Client: My target is a Cupin 2 conserved barrel domain-containing protein, or possibly one domain of it: MLIKKDKAKIVDKGAKKIRKYTSPGRKLEINHMILNGRTPEREGTFLCETKVHFMVFVIKGNGKMYVGDEIFEVSEGDCVDVPAGTKFAAEGYDFEYITAESPAWYSEQATIVDKDGNIVEK

My starting binder is a nanobody: DVQLVESGGGLVQPGGSLRLSCAASESIFSGYSMAWYRQGPGEQRELVAVIFVSGSTGYADSVKGRFTISRDNAKNMVYLLMSNLRPEDTAVYYCNRQRRDPWGQGTQVTVSS

Predicted starting complex, target first:
């Protein structure tokens, strides 16, 4: 099945703009990400996808990625693996990457945590 | 309600300098990346510069080497030092916390021959 660019869902939220391509069975999802700032926006906070495993492939620019307790400086062509339950943050300017997610993202599994993994937002 | 107030704009000759200031009504700047945007006549608002909490910065290619973003978290201030100004820098300049409502009124910069 073809998912045309103009049929993909757009999420435009603060520092990030996301174009989402969701497989019909929701077992896989690919997103095009443009980042101008930090996600999550508040310093010291991290996304924790409790059920969604994702990989990041950098397609343009440079950024910094916080994965678990590690900090990576990444650039075009680099790939980062983020298993479910791993805290994650990213920051960059004019920074673009693709995410591949399994399963497709859903809000009920997502949390925001602090550096110690304690839930600080939902 | 958060209010953002931009100031420091004005009329300047090409090659001149200006320092823009951004003040917030609340302590919303510490712990967040901040940015300057600009909007020329009939144009969409574009990102000009970003400053991260770490102090790292990013700039649009059109302003690299000429503009410097900085912040003073104790005063809830963000600045944009603009040097070697060109007519194409003419725009209303806005500060913001990563494209979040509300926006301030902006400050007009006019670089005129």
């Amino acid at each position: 099945m073809l998912i045309k660019k103009d049929k993909a869902k757009i999420v435009d939220k603060g520092a990030k703009k996301i174009r989402k391509y969701t497989s019909p069975g929701r077992k896989l999802e690919i997103n095009h990400m443009i980042l101008n700032g930090r996600t999550p926006e508040r310093e010291g906070t991290f996304l924790c996808e409790t059920k969604v495993h994702f990989m990041v492939f950098v397609i343009k620019g440079n950024g910094k990625m916080y994965v678990g307790d590690e900090i990576f400086e990444v650039s075009e062509g680099d790939c980062v693996d983020v298993p479910a339950g791993t805290k994650f943050a990213a920051e960059g300017y004019d920074f673009e990457y693709i995410t591949a997610e399994s399963p497709a993202w859903y809000s009920e599994q997502a949390t925001i945590v602090d550096k110690d993994g304690n839930i600080v937002e939902k | 309600d958060v209010q953002l107030v931009e100031s420091g704009g004005g009329l300047v000759q090409p090659g001149g300098s200006l320092r823009l200031s951004c003040a917030a009504s609340e302590s919303i700047f510490s712990g967040y990346s901040m940015a300057w945007y600009r909007q020329g006549p009939g144009e969409q608002r574009e990102l000009v510069a970003v400053i991260f909490v770490s102090g790292s910065t990013g700039y649009a290619d059109s302003v690299k080497g000429r503009f410097t973003i900085s912040r003073d978290n104790a005063k809830n201030m963000v600045y944009l030092l603009m040097s070697n100004l060109r007519p194409e820098d003419t725009a209303v300049y806005y500060c913001n916390r990563q494209r979040r409502d509300p926006w301030g009124q902006g400050t007009q910069v006019t670089v005129s021959s």

How does it sit?

Consultant: Every structure and binding effect here is a model prediction, not an experimental finding. Numbering is sequential along each chain, with no antibody scheme.

The nanobody rests mostly on target loops. Its CDR1 lies along the target's Glu41 to Glu43, while CDR2 and nearby framework residues cover Asn36, Gly37, Glu43 and Glu91 to Tyr93. In CDR3, Gln98 hydrogen-bonds to the backbone of the target's Arg38, and Arg99 and Arg100 form salt bridges with its Asp12 and Glu41. Each round compares one binder edit with the incumbent, the best design so far.

Client: Ser33 in CDR1 only grazes the target's Arg38. Could S33N give a tighter hold?

Consultant: No, the predicted hold is looser. The variant has no reliable pose, so I can only suggest that asparagine's amide fits poorly here.

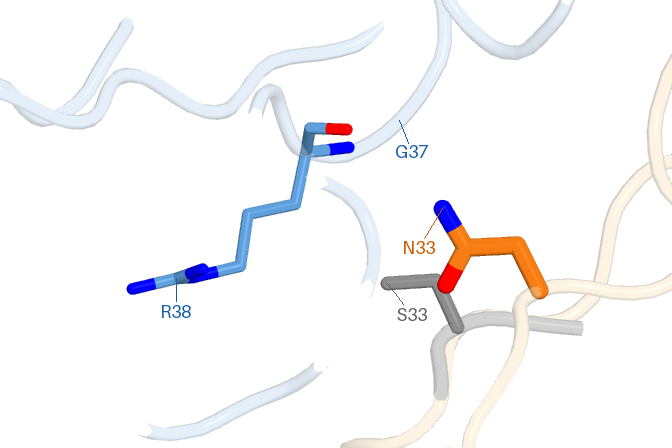
S33N near the target's Gly37 and Arg38, with the old side chain gray, the new one orange and target residues blue. Only one of the repeated predictions is pictured each time, with dashes for its possible hydrogen bonds; the text goes by what most predictions agree on, which may be fewer bonds.

Client: Does S33Y, replacing that same serine, bind less well than the incumbent?

Consultant: Yes, less well in the prediction, again without a dependable pose. An aromatic ring may need more room than this spot offers.

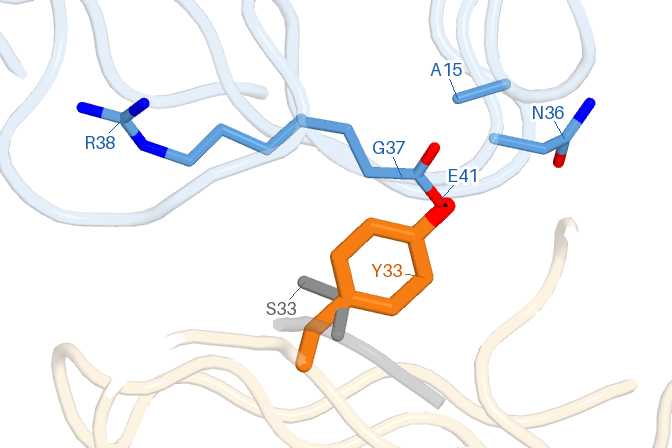
S33Y with the target's Ala15, Asn36, Gly37, Arg38 and Glu41.

Client: Tyr32 in CDR1 packs against the target's Glu41 and Arg42. Does Y32E cost us anything?

Consultant: Yes, predicted binding drops, and the binder's placement becomes uncertain. Losing the ring probably removes useful packing, and a negative charge beside the target's Glu41 may add repulsion.

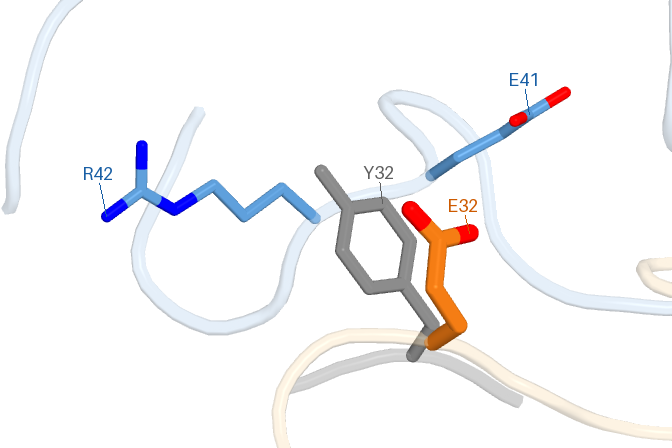
Y32E laid onto the earlier design's pose, beside the target's Glu41 and Arg42.

Client: Gly58 in CDR2 brushes the target's Tyr93. What happens with G58I?

Consultant: Predicted binding deteriorates, and no trustworthy pose emerges. Glycine takes little space and allows unusual backbone angles, so branched isoleucine could cause crowding or strain.

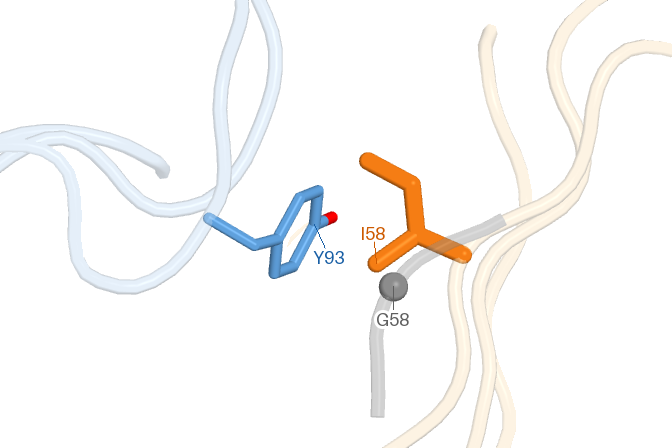
G58I beside the target's Tyr93.

Client: Arg100 in CDR3 lies against the target's Gly14 and forms a salt bridge with its Glu41. Good or bad for binding: R100N?

Consultant: Bad, by prediction. Neutral asparagine cannot make that salt bridge, but with the pose unresolved I can't establish that as the cause.

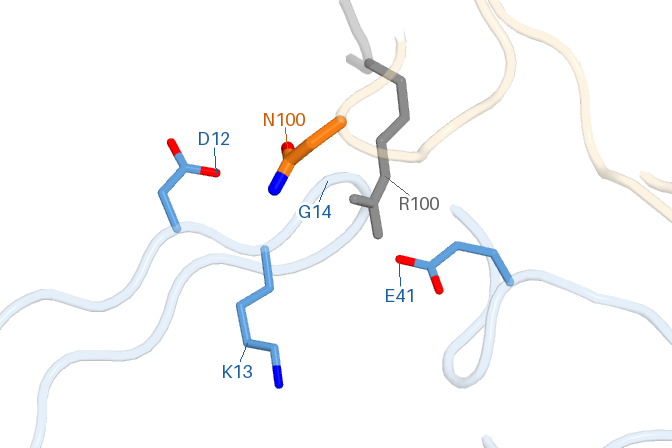
R100N with the target's Asp12, Lys13, Gly14 and Glu41.

Client: Back to Ser33 and its light touch on the target's Arg38. How do you rate S33T for affinity?

Consultant: Most likely positive, with a large predicted gain, so it enters the incumbent. Thr33 only skims the target's Gly37, Arg38 and Glu41, but the binder's Arg99 gains packing against Asp12 and Lys13 and a hydrogen bond to the Lys13 backbone. Threonine keeps the hydroxyl and adds a methyl, which may steady the neighboring loops without the crowding of longer side chains.

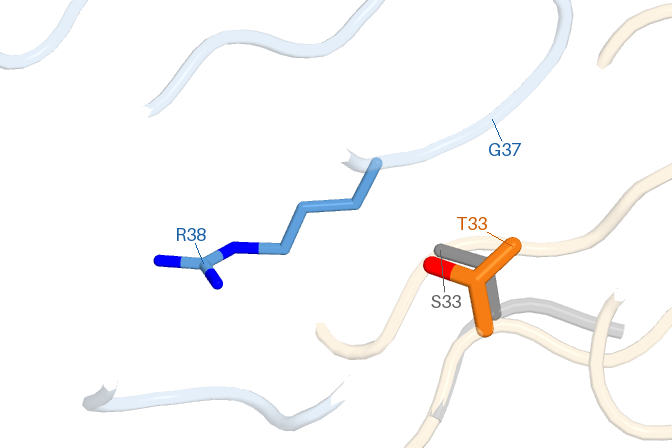
S33T near the target's Gly37 and Arg38.

Client: With Thr33 in place, Gly58 still just brushes the target's Tyr93. Could G58L tighten the hold?

Consultant: No, the predicted hold is far looser, with no credible pose. Leucine branches farther from the backbone than isoleucine, yet seems no easier to accommodate.

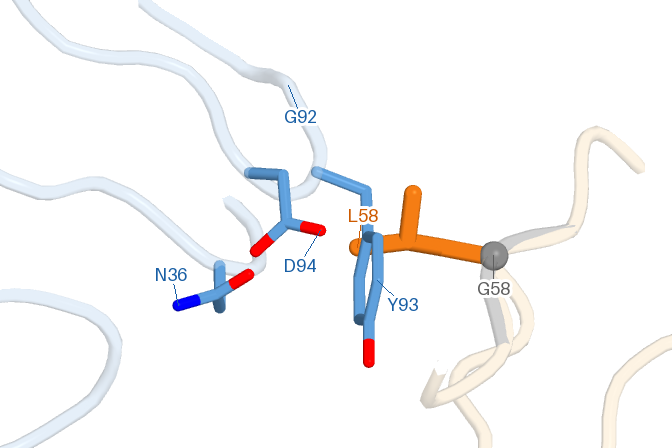
G58L laid onto the earlier design's pose, with the target's Asn36, Gly92, Tyr93 and Asp94.

Client: Does G58R, at that same glycine, bind less well than the incumbent?

Consultant: Yes, it is predicted to bind much less well. Arg58 packs against the target's Tyr93, and the binder's Gln98 gains contact with Gly37. However, the binder's Tyr59 loses its backbone hydrogen bond to Tyr93, and Arg99 loses its bond to the Lys13 backbone. The added bulk seems to shift the binder.

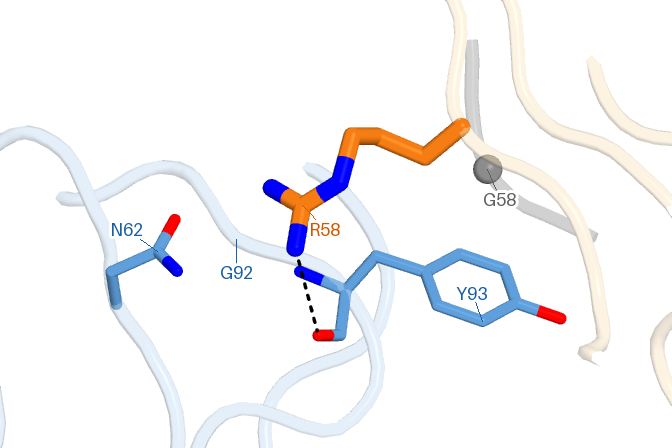
G58R with the target's Asn62, Gly92 and Tyr93.

Client: In this incumbent, Arg100 makes only faint contact with the target's Glu41 and Lys122. Does R100N cost us anything now?

Consultant: Yes, a great deal of predicted binding. Asn100 grazes the target's Lys13 and Gly14. The binder's Gln98 trades its Arg38 backbone bond and Glu41 packing for an Asn36 backbone bond and Gly14 packing, while Arg99 stops packing against Asp12. I infer that asparagine unsettles CDR3 as a whole.

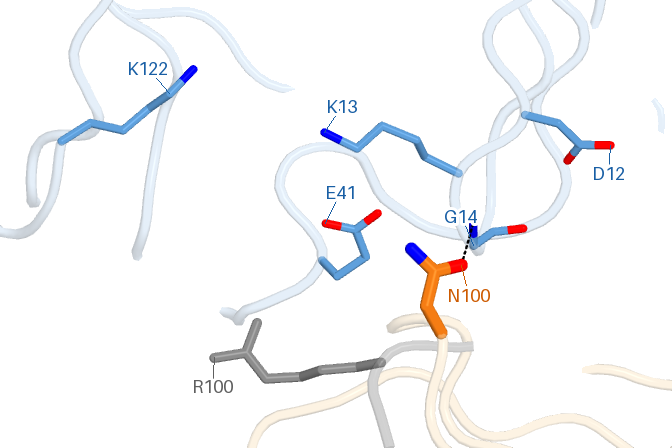
R100N with the target's Asp12, Lys13, Gly14, Glu41 and Lys122.

Client: Gln98 in CDR3 packs against the target's Ala15 and Glu41 and hydrogen-bonds to its Arg38 backbone. What happens with Q98Y?

Consultant: Predicted binding deteriorates sharply. Tyr98 keeps those contacts and adds packing on the target's Gly14, Gly37 and Arg38. But the binder's Arg99 loses its packing on Asp12 and Lys13 and its bond to the Lys13 backbone. The ring appears to gain surface at its neighbor's expense.

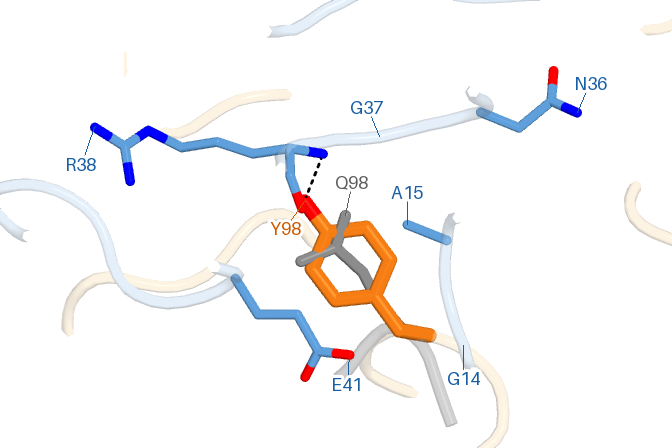
Q98Y with the target's Gly14, Ala15, Asn36, Gly37, Arg38 and Glu41.

Client: Tyr32 still rests on the target's Glu41 and Arg42. Good or bad: Y32V?

Consultant: Very bad in the prediction, which yields no reliable pose. Since neutral valine suffers as well as glutamate, the missing ring is a likelier common cause than charge.

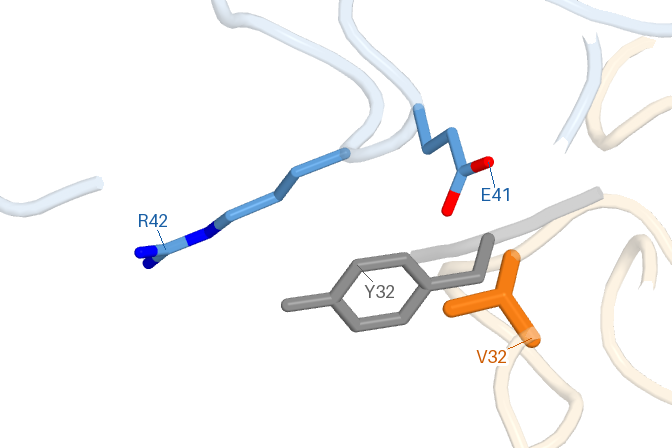
Y32V beside the target's Glu41 and Arg42.

Client: Arg99 in CDR3 lies along the target's Asp12 to Gly14, with a salt bridge to Asp12 and hydrogen bonds to the Lys13 and Gly14 backbone. How do you rate R99T?

Consultant: Negative for predicted affinity. Thr99 keeps no lasting contact with the target, and the binder's Gln98 stops packing against Glu41. Threonine presumably lacks the reach and charge this stretch calls for.

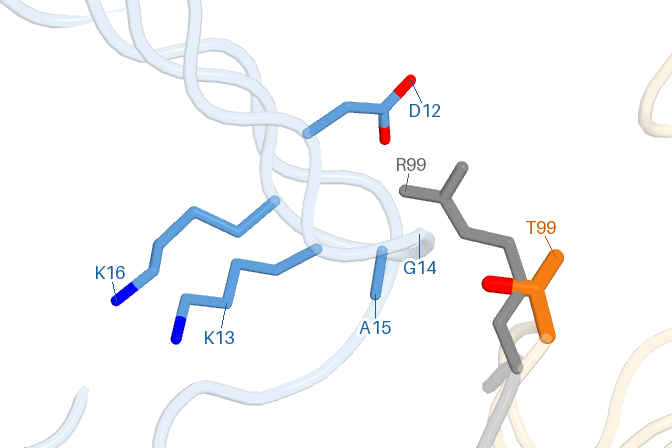
R99T with the target's Asp12, Lys13, Gly14, Ala15 and Lys16.

Client: Tyr59 in CDR2 makes a backbone hydrogen bond to the target's Tyr93. Could Y59W give a tighter hold?

Consultant: No, a looser one is predicted. Trp59 keeps the same bond, so the contacts don't explain the loss.

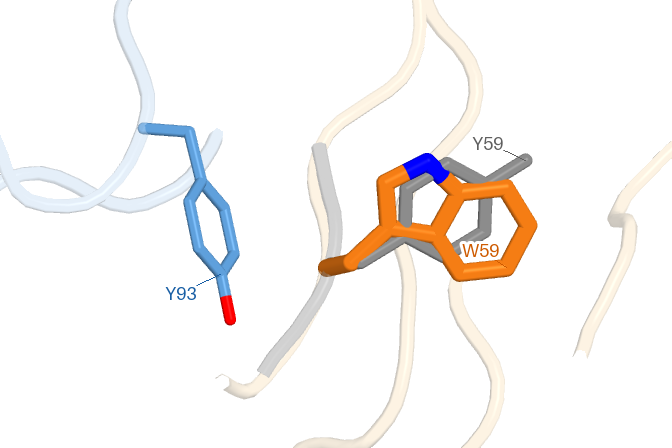
Y59W beside the target's Tyr93.

Client: Return to Arg99, with its salt bridge and hydrogen bonds along the target's Asp12 to Gly14. Does R99L bind less well than the incumbent?

Consultant: Yes, far less well by prediction. Leu99 retains only packing against the target's Gly14. Taken with threonine, this suggests that arginine's charged, hydrogen-bonding tip matters and hydrophobic contact cannot replace it.

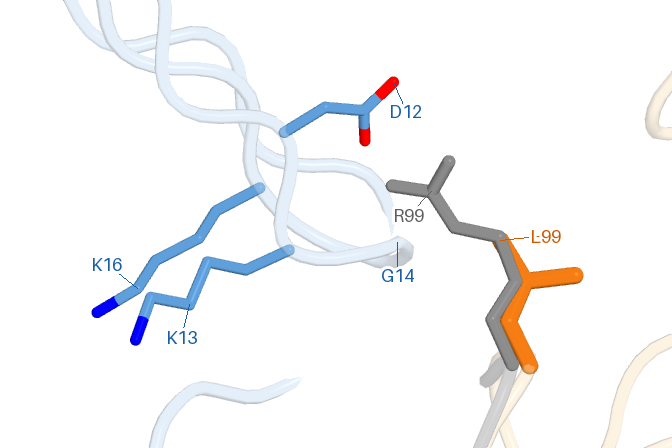
R99L with the target's Asp12, Lys13, Gly14 and Lys16.

Client: Val50 in CDR2 packs against the target's Tyr93. Does V50Q cost us anything?

Consultant: No, it gains predicted binding and joins Thr33 in the incumbent. Gln50 still packs against Tyr93 and adds hydrogen bonds to the backbone of the target's Gly37 and Gly92. Glycines leave their backbone accessible, which suits an amide long enough to reach it. That apparently outweighs the binder's Arg99 losing its bond to the Lys13 backbone.

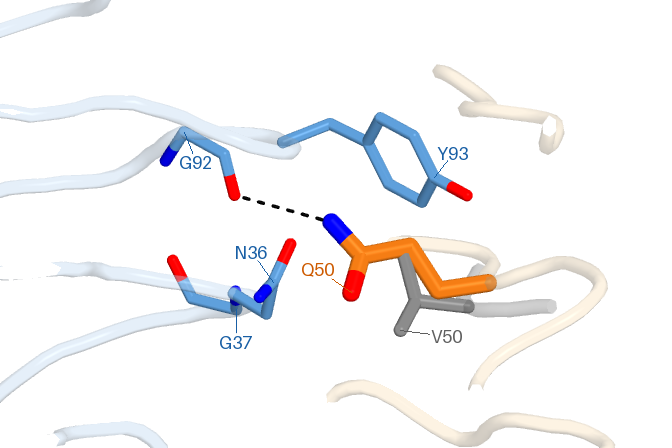
V50Q with the target's Asn36, Gly37, Gly92 and Tyr93.

Client: Arg100 now shows its salt bridge with the target's Glu41 again. What happens with R100S?

Consultant: Predicted binding stays about level, and the incumbent keeps arginine. Ser100 hardly reaches Glu41, so the bridge looks dispensable here. Asparagine's losses may therefore reflect its own shape or bonding preferences more than the missing charge, though those came in earlier designs.

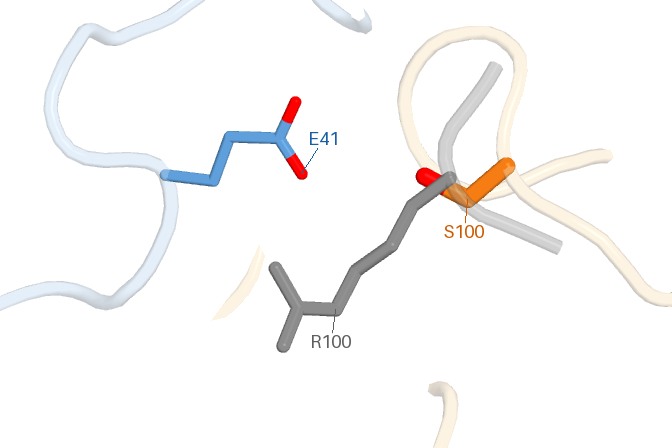
R100S near the target's Glu41.

Client: Ser30 in CDR1 has no persistent contact with the target. Good or bad: S30K?

Consultant: Good, according to the prediction, and it is carried forward. Lys30 makes a backbone hydrogen bond to the target's Arg42, and the binder's Arg100 gains packing against Gly14. Lysine may adjust how the loop lies. Its charge could also suit the target's nearby glutamates, but no salt bridge from it appears.

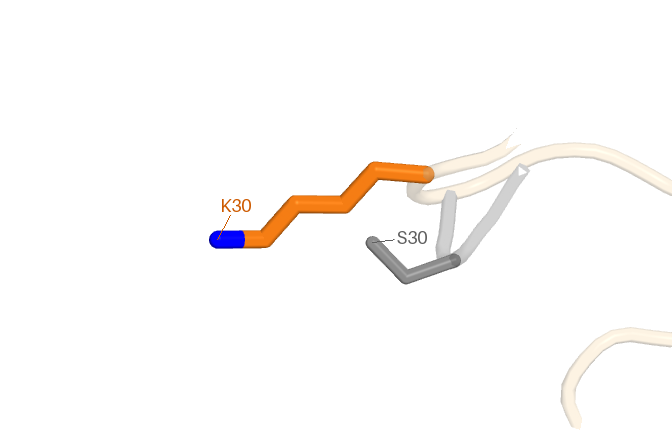
S30K, with no target residue close enough to be drawn.

Client: With Lys30 and Gln50 present, Gly58 remains in slight contact with the target's Tyr93. How do you rate G58L here?

Consultant: Strongly negative, most likely. Leu58 packs against Tyr93, and the binder's Arg100 picks up the target's Lys13. However, the binder's Gln50 loses its bond to the Gly37 backbone, and Phe52 its packing on Gly92. As with arginine, a side chain here seems to displace more valuable contacts.

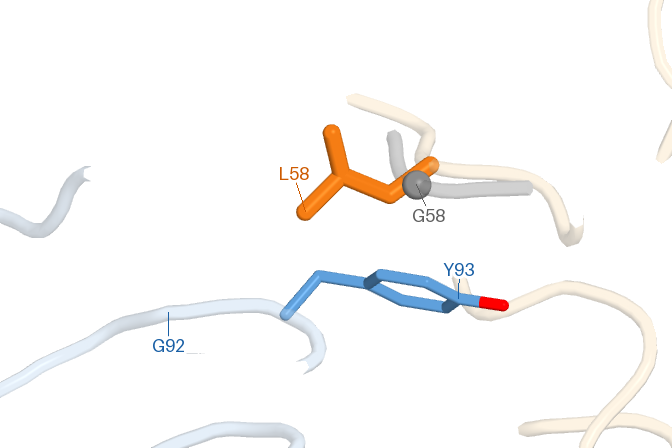
G58L beside the target's Gly92 and Tyr93.

Client: Thr33 lightly touches the target's Gly37 and Arg38. Could T33Y tighten the hold?

Consultant: No, the predicted hold is much looser, and the pose is uncertain. This agrees with the earlier tyrosine here and again suggests limited room.

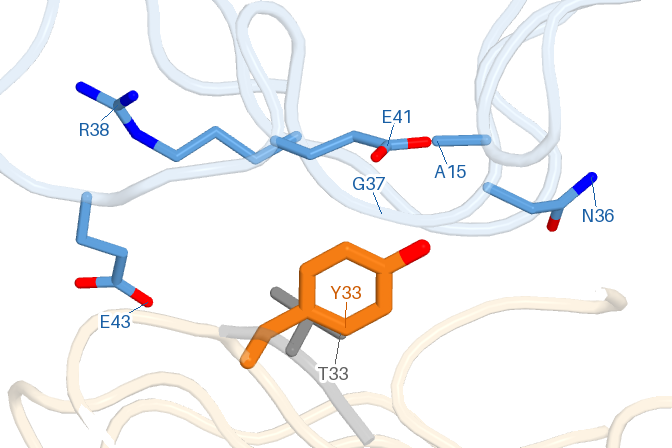
T33Y with the target's Ala15, Asn36, Gly37, Arg38, Glu41 and Glu43.

Client: Which design comes out best overall?

Consultant: The one carrying S33T, V50Q and S30K. It is predicted to bind far better than the start, with a confidently modelled interface. Its sequence is: DVQLVESGGGLVQPGGSLRLSCAASESIFKGYTMAWYRQGPGEQRELVAQIFVSGSTGYADSVKGRFTISRDNAKNMVYLLMSNLRPEDTAVYYCNRQRRDPWGQGTQVTVSS

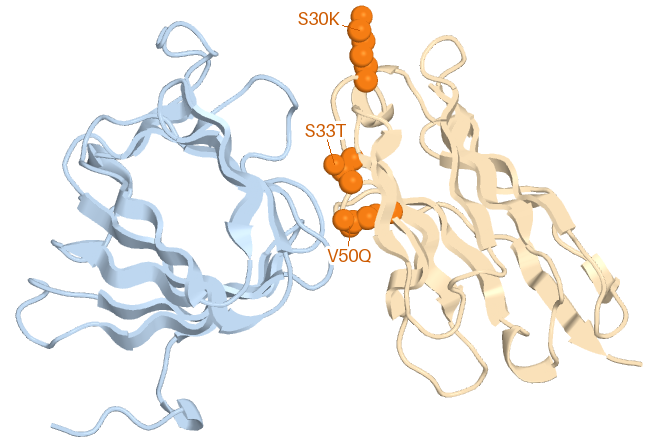
The whole final complex, with the target pale blue, the binder pale orange and side chains that differ from the start as orange spheres.

Client: What does this target want from a binder?

Consultant: The predictions favor hydrogen bonds to its exposed backbone, supported by close packing. In CDR1, they favor Lys30, which bonds through backbone to the target's Arg42, the Tyr32 ring against Glu41 and Arg42, and a compact threonine at 33.

Around the target's Tyr93, they favor the binder's Gln50 reaching the Gly37 and Gly92 backbone, glycine at 58 and tyrosine at 59. The binder's Gly31, Leu47, Phe52, Val53 and Ala60 also carry the interface, though no edit tests them.

In CDR3, they favor slender Gln98 bonding to the target's Arg38 backbone, and long, positive Arg99 pairing with Asp12 and bonding to the Gly14 and Lys16 backbone. Position 100 accepts arginine or serine.

They argue against asparagine at 33 or 100, tyrosine at 33 or 98, tryptophan at 59, bulk at 58, and giving up Tyr32 or Arg99. Above all, avoid added packing that costs neighboring residues their hydrogen bonds.